Designing a nanobody against ribosomal protein bS20

The target is bS20, a protein of the small ribosomal subunit, from a bacterium of the PVC group. The site is mostly helical and rich in arginine, with a few hydrophobic side chains and a glutamate among them.

Target sequence: MPNLKGAKKRMRSSLRKREQNKGVSSKVKTLRREAMETLESGTDEKRDEVYRAYCSALDRAAKKGVIKKNTASRRKRRMAERIRRVGA

Starting nanobody: QVQLQESGGGLVQPGGSLRLSCAASGSISSRYFLGWYRQAPGKQREQVATITGGGRTNYADSVKGRFTISRDNAKNTVYLQMNSLKPEDTAVYYCNALRYRYDDSDDESWGQGTQVTVSS

Here is the predicted structure of the unmutated complex.
Amino acid sequence: MPNLKGAKKRMRSSLRKREQNKGVSSKVKTLRREAMETLESGTDEKRDEVYRAYCSALDRAAKKGVIKKNTASRRKRRMAERIRRVGA
Amino acid sequence: QVQLQESGGGLVQPGGSLRLSCAASGSISSRYFLGWYRQAPGKQREQVATITGGGRTNYADSVKGRFTISRDNAKNTVYLQMNSLKPEDTAVYYCNALRYRYDDSDDESWGQGTQVTVSS
């Protein structure tokens, strides 16, 4: 009989991965919202800080396969363009 | 998708003033970043002034204190008041509207341009 321990381990690992991916996606959404808010009312320093955090969250999401690499790159580029228009 | 039409360009002497207007064909809401850009012959297009949906403005260093951007959402119009004009301000001036989209497929519109010439 195949190892029962292996079946239980794979089930727990699948649940942890699903929860991690949900958290990764939620963090991307939260940081995008914060970055958009800094366009109206943030200082240049705050905008740069949130942008770097957003880019990091996008890179992590791409590494985990939650989003495609090209999607992460496009989203980073779009946010940088918005930031340049507000405070060049 | 809005269409943009600039007006108010012309020939003016150094030190003079002009007011550019840009009329939009549809409602310009708070999701629109609006701006004025310019391109002199042989040069790259450059950002002159921008205004956010909430009214936050930004200006190129070369025009700070001389130019003022404003928007009137009720009239679907953005303005550029240009004072103390210099020959270096000679360019075609373009109105731009960028509407942010949730999926980051932002929608951008450009006007046809209006010529501003500053010459003695």

Residues are numbered sequentially along each chain, not by an antibody scheme. All structures and outcomes here are computed rather than measured, with binding judged from models of the complex. Each round alters the template, meaning the best design so far, and is compared with it.

1. Q: How does predicted affinity change with Arg56 to Gln in CDR2 and Tyr102 to Phe in CDR3?
A: It rises, and both substitutions enter the template. Arg56 sits near the like charge of target Arg47, whereas neutral Gln56 hydrogen-bonds to it. Tyr102 offers a backbone hydrogen bond to target Arg32, while Phe102 lies against target Lys29, Arg32, Arg33 and Met36. Relieved repulsion and broader packing could both help, but this round cannot separate them.

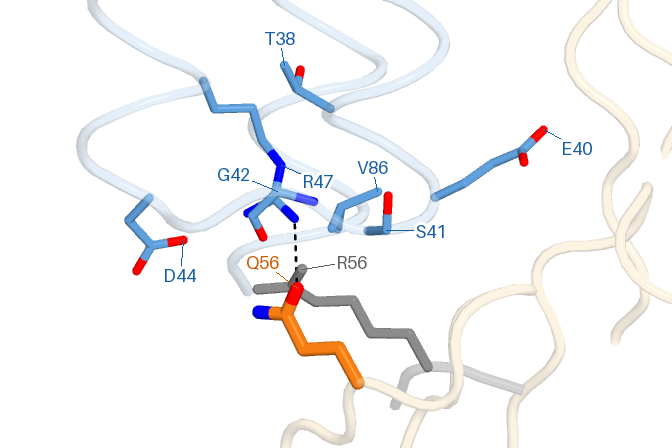
Binder Arg56 (gray) to Gln (orange), with target residues in blue, including Glu40, Gly42 and Arg47. Dashes in these pictures mark polar contacts in a single prediction; the text goes by what most predictions agree on, which may be fewer bonds.

2. Q: How does Phe33 to Trp in CDR1 alter recognition of the target?
A: Predicted recognition worsens sharply, and the template stands. Phe33 rests against target Arg85 and Val86. The variant cannot be placed reliably on the target, perhaps because the larger indole does not fit.

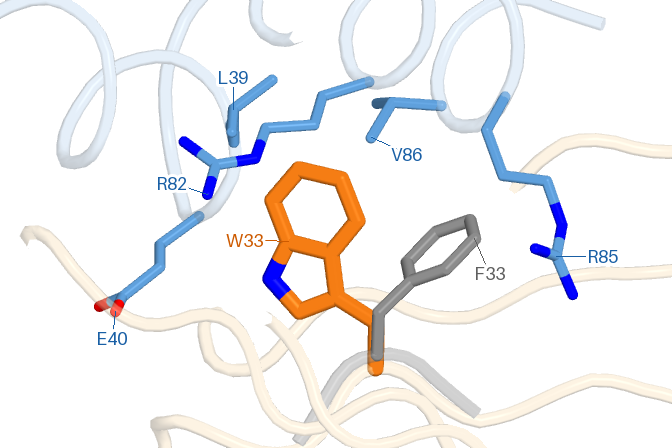
Phe33 to Trp, laid onto the template's pose, near target Leu39, Arg85 and Val86.

3. Q: Is the variant with Asp104 to Gly in CDR3 a stronger binder?
A: No, it is predicted to be weaker, so Asp104 stays. The aspartate forms salt bridges with target Arg74, Arg75 and Arg82, while glycine only grazes target Arg78 and Arg82. This basic patch probably needs a negative partner.

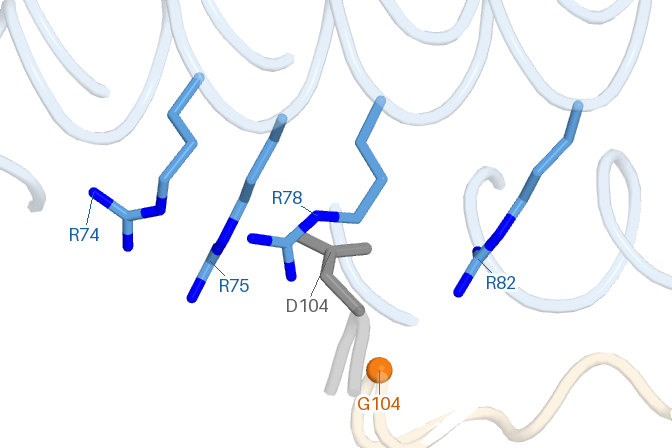
Asp104 to Gly, with target Arg74, Arg75, Arg78 and Arg82.

4. Q: In which direction does Asn58 to Ile in CDR2 shift affinity?
A: Downward; predicted affinity drops steeply, and Asn58 remains. Isoleucine leans on target Val86 but cannot make asparagine's hydrogen bond to that residue's backbone. Binder Gly54 and Gln56 also lose their bonds to target Glu40 and Arg47. Added packing apparently cannot replace these polar contacts.

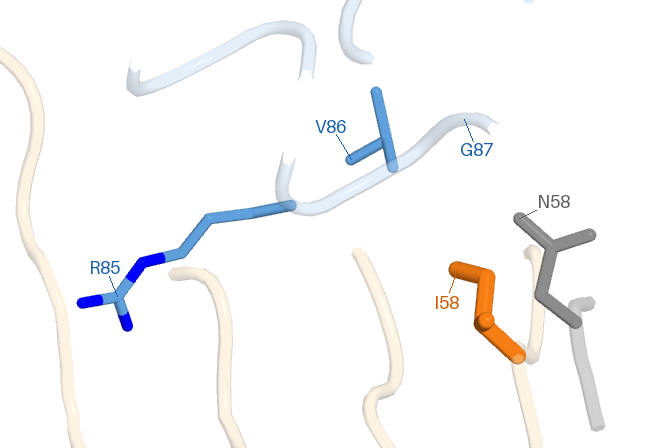
Asn58 to Ile, with target Arg85, Val86 and Gly87.

5. Q: Would Asn58 to Ser in CDR2, together with Asp106 to Pro in CDR3, be worth keeping?
A: No, modelled binding declines. Serine gives up the backbone bond to target Val86, and proline loses the salt bridge to target Arg82. Binder Phe33, Tyr37 and Asn96 also let go of target Arg85. Either substitution could be responsible.

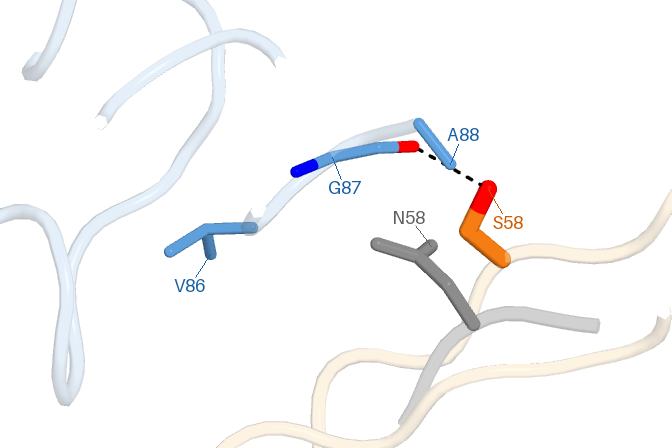
Asn58 to Ser, with target Val86, Gly87 and Ala88.

6. Q: Is the variant with Gly55 to Lys in CDR2 expected to keep, gain or lose binding?
A: It is expected to gain binding, and Lys55 joins the template. Glycine has no lasting contact, and lysine merely brushes target Glu40, which explains little. The benefit may be indirect: binder Gln56 gains contacts with target Ser41 and Gly42, and binder Arg31 with target Met36.

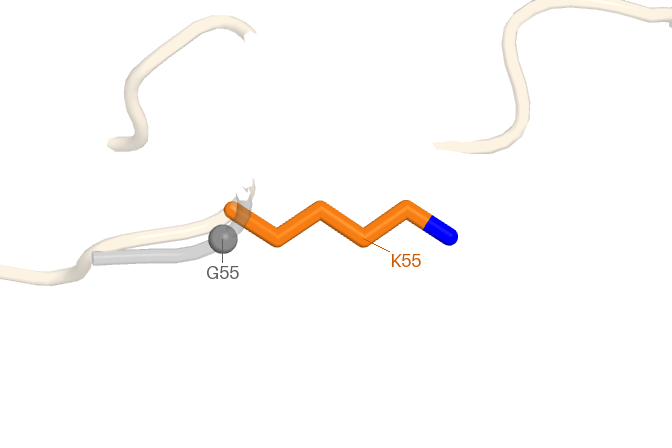
Gly55 to Lys, with no target residue close enough to be drawn.

7. Q: What happens to predicted affinity with Gly54 to Lys and Asn58 to Trp, both in CDR2?
A: It falls, and neither is kept. Lys54 lies against target Glu40 and Ser41 but loses glycine's backbone-to-backbone bond with Glu40, from which binder Ser30 and Arg31 also detach. Asn58 makes only light contact in this template, while Trp58 bonds to the backbone of target Gly87. The losses may outweigh that gain, though neither substitution can be blamed alone.

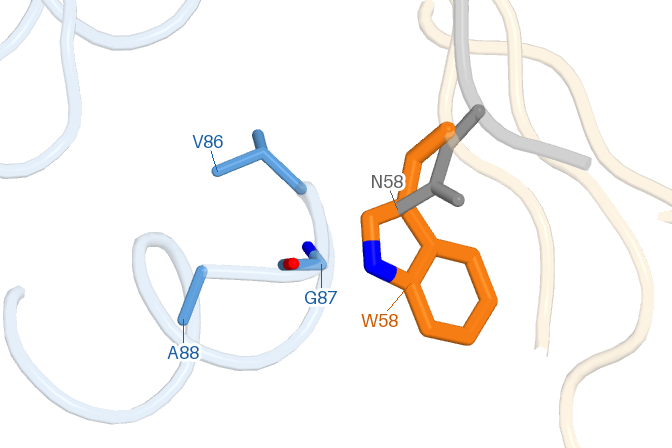
Asn58 to Trp, with target Val86, Gly87 and Ala88.

8. Q: How does Ile28 to Phe in CDR1 affect recognition?
A: Predicted recognition is essentially unchanged, and the template keeps Ile28. Neither side chain consistently reaches the target, which probably explains the indifference.

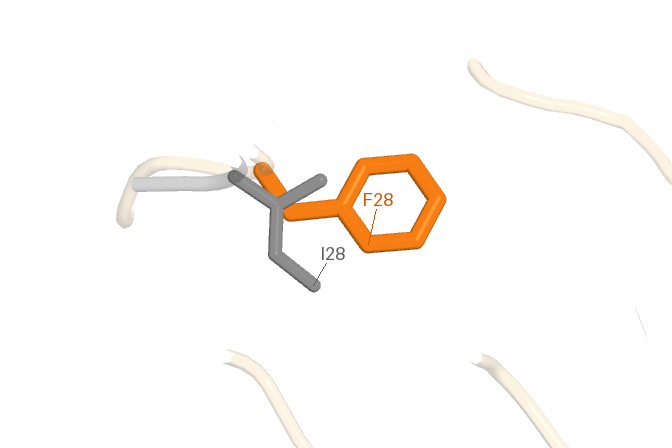
Ile28 to Phe, with no target residue near enough to show.

9. Q: Does Phe102 to Met in CDR3 make a stronger binder?
A: No, the prediction is a weaker one, so Phe102 stays. Methionine still covers target Arg32, Arg33 and Met36 and adds a backbone bond to target Arg75, but misses target Lys29. A flat ring may cover the nonpolar stems of these side chains better than a flexible chain does.

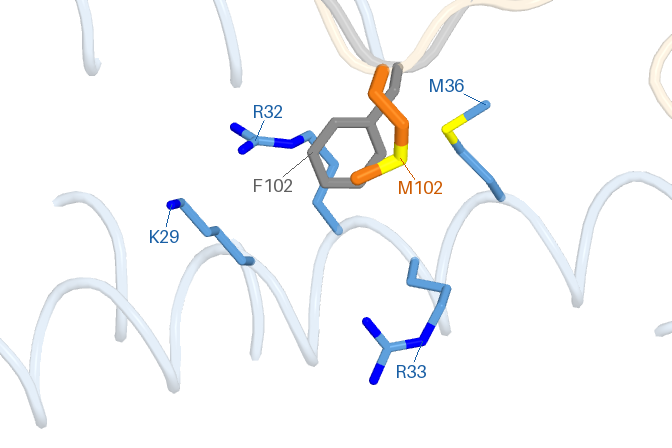
Phe102 to Met, with target Lys29, Arg32, Arg33 and Met36.

10. Q: Which way do Leu98 to Phe and Phe102 to Val, both in CDR3, shift affinity?
A: Far downward in the prediction, and both are discarded. In the template, Leu98 meets target Arg85 and Phe102 spans the target patch from Lys29 to Met36. The variant yields no dependable model of the complex. Crowding at 98 or lost coverage at 102 could be the cause.

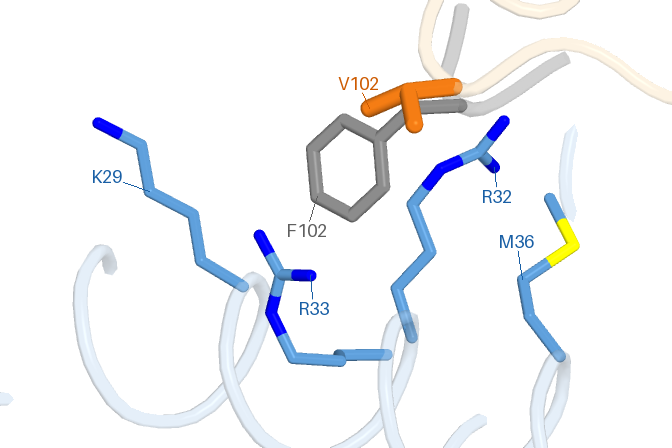
Phe102 to Val, with target Lys29, Arg32, Arg33 and Met36.

11. Q: Would Lys55 to Asn in CDR2 be worth adopting?
A: Not especially; computed binding barely changes, and Lys55 remains. Both residues only skim target Glu40. This suggests that the gain in round 6 owes more to replacing glycine than to adding positive charge.

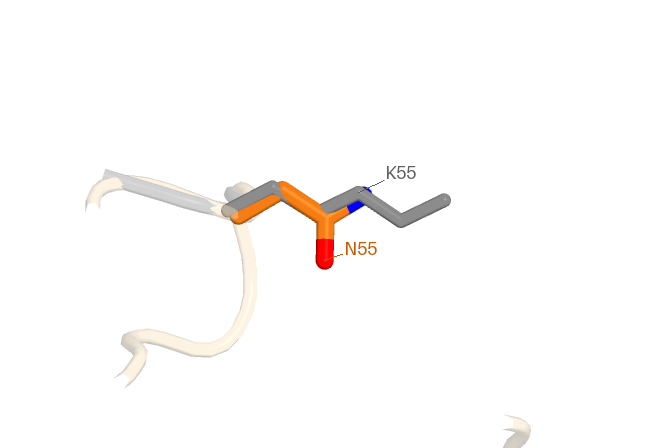
Lys55 to Asn, with no target residue close enough to appear.

12. Q: Should the variant with Arg31 to Lys in CDR1 keep, gain or lose binding?
A: It is expected to keep it, and the template retains Arg31. Lysine preserves the salt bridge to target Glu40 but not the packing against target Met36, so that packing seems dispensable.

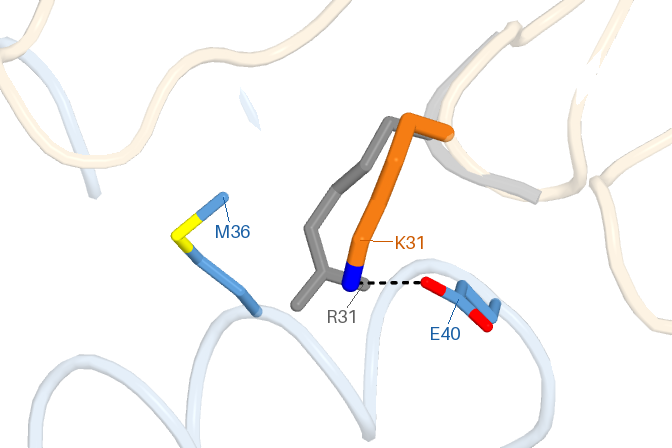
Arg31 to Lys, with target Met36 and Glu40.

13. Q: How does predicted affinity respond to Phe102 to Asn in CDR3?
A: It falls greatly, so Phe102 stays. The ring's packing along the target helix disappears, leaving a backbone bond to target Arg82. Binder Ser30 and Arg31 also lose hold of target Glu40. Asparagine is probably too small and polar for this patch.

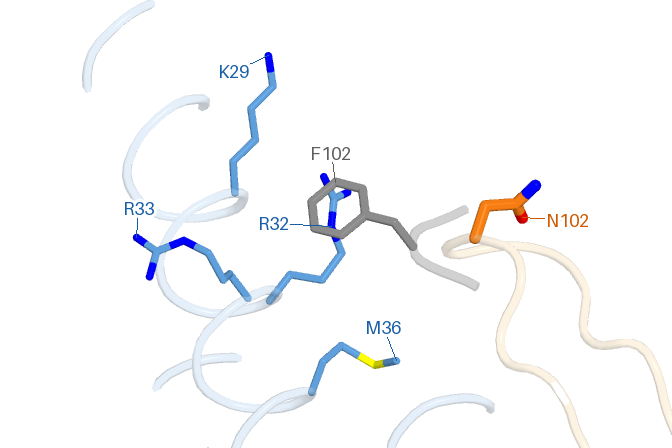
Phe102 to Asn, with target Lys29, Arg32, Arg33 and Met36.

14. Q: How does Tyr100 to Phe in CDR3 alter recognition?
A: Predicted recognition improves, and Phe100 enters the template. Both rings nestle against target Leu39, Arg82 and Val86, so the contacts do not explain the gain. Possibly the tyrosine hydroxyl is costly to bury in largely nonpolar surroundings.

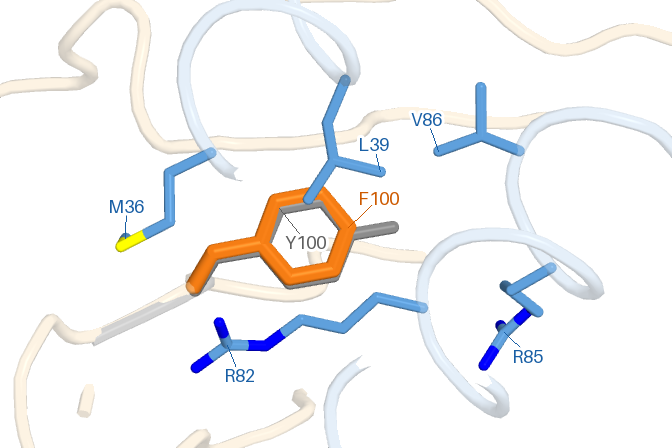
Tyr100 to Phe, with target residues including Leu39, Arg82 and Val86.

15. Q: Is the variant with Phe102 to Tyr in CDR3 a stronger binder?
A: No, it is modelled as weaker, and Phe102 remains. Tyrosine lies against target Arg32 and makes a backbone bond to it, but loses target Lys29, Arg33 and Met36. The hydroxyl seems to unseat the ring. This isolated reversal suggests that Phe102 contributes to the gain in round 1.

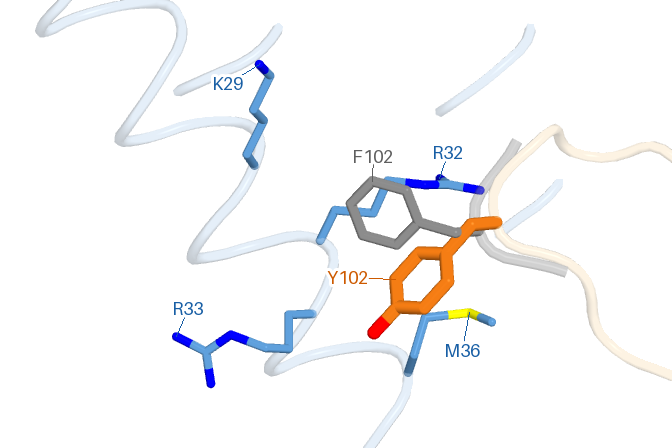
Phe102 to Tyr, with target Lys29, Arg32, Arg33 and Met36.

16. Q: In which direction do Arg31 to Trp in CDR1 and Arg101 to Trp in CDR3 move affinity?
A: Downward; predicted affinity drops heavily, and the template stands. Trp31 touches target Met36 and Glu40 but forfeits the salt bridge to the latter. Binder position 101 keeps its backbone bond to target Arg82. The lost charge pair is a plausible cause, but neither substitution is tested alone.

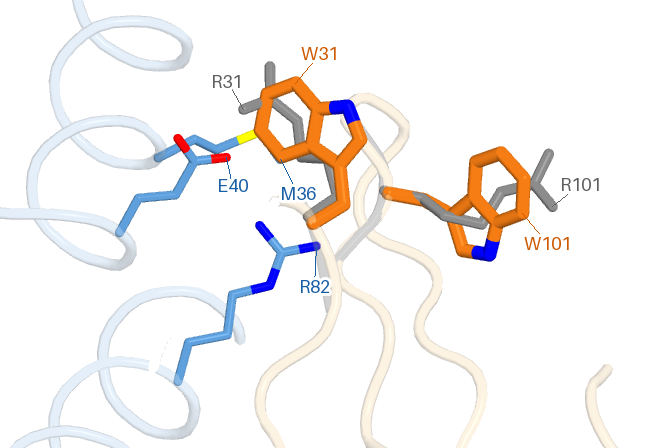
Arg31 to Trp and Arg101 to Trp, with target Met36, Glu40 and Arg82.

The best design carries Gly55 to Lys, Arg56 to Gln, Tyr100 to Phe and Tyr102 to Phe. It is predicted to bind far better than the starting nanobody, and its interface is modelled with confidence.

Final sequence: QVQLQESGGGLVQPGGSLRLSCAASGSISSRYFLGWYRQAPGKQREQVATITGGKQTNYADSVKGRFTISRDNAKNTVYLQMNSLKPEDTAVYYCNALRFRFDDSDDESWGQGTQVTVSS

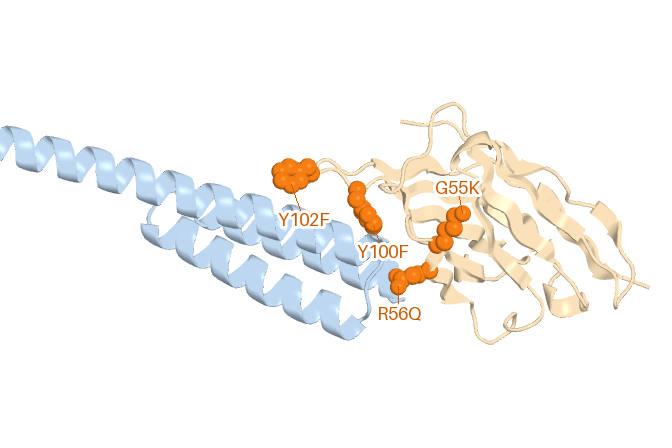
The whole final complex, with the target pale blue, the binder pale orange and the substituted side chains as orange spheres.

Against this target, the predictions favor nonpolar rings flanked by acidic side chains. Phenylalanine suits binder positions 33, 100 and 102, which cover target Met36, Leu39, Val86 and nearby basic side chains. Binder Asp104, Asp106 and Glu108 pair with target Arg75, Arg82 and Arg85, although only Asp104 is tested alone. Binder Tyr37, Asn96 and Leu98 also hold target Arg85.

Around target Glu40, the models favor a positive residue at binder position 31, the backbone bond from Gly54, and lysine or asparagine at 55. Neutral amides appear to suit binder positions 56 and 58, facing target Arg47 and the Val86 backbone.

The predictions argue against enlarging binder Phe33, stripping the side chain from Asp104, placing isoleucine at 58, or exchanging Phe102 for something smaller, more flexible or more polar.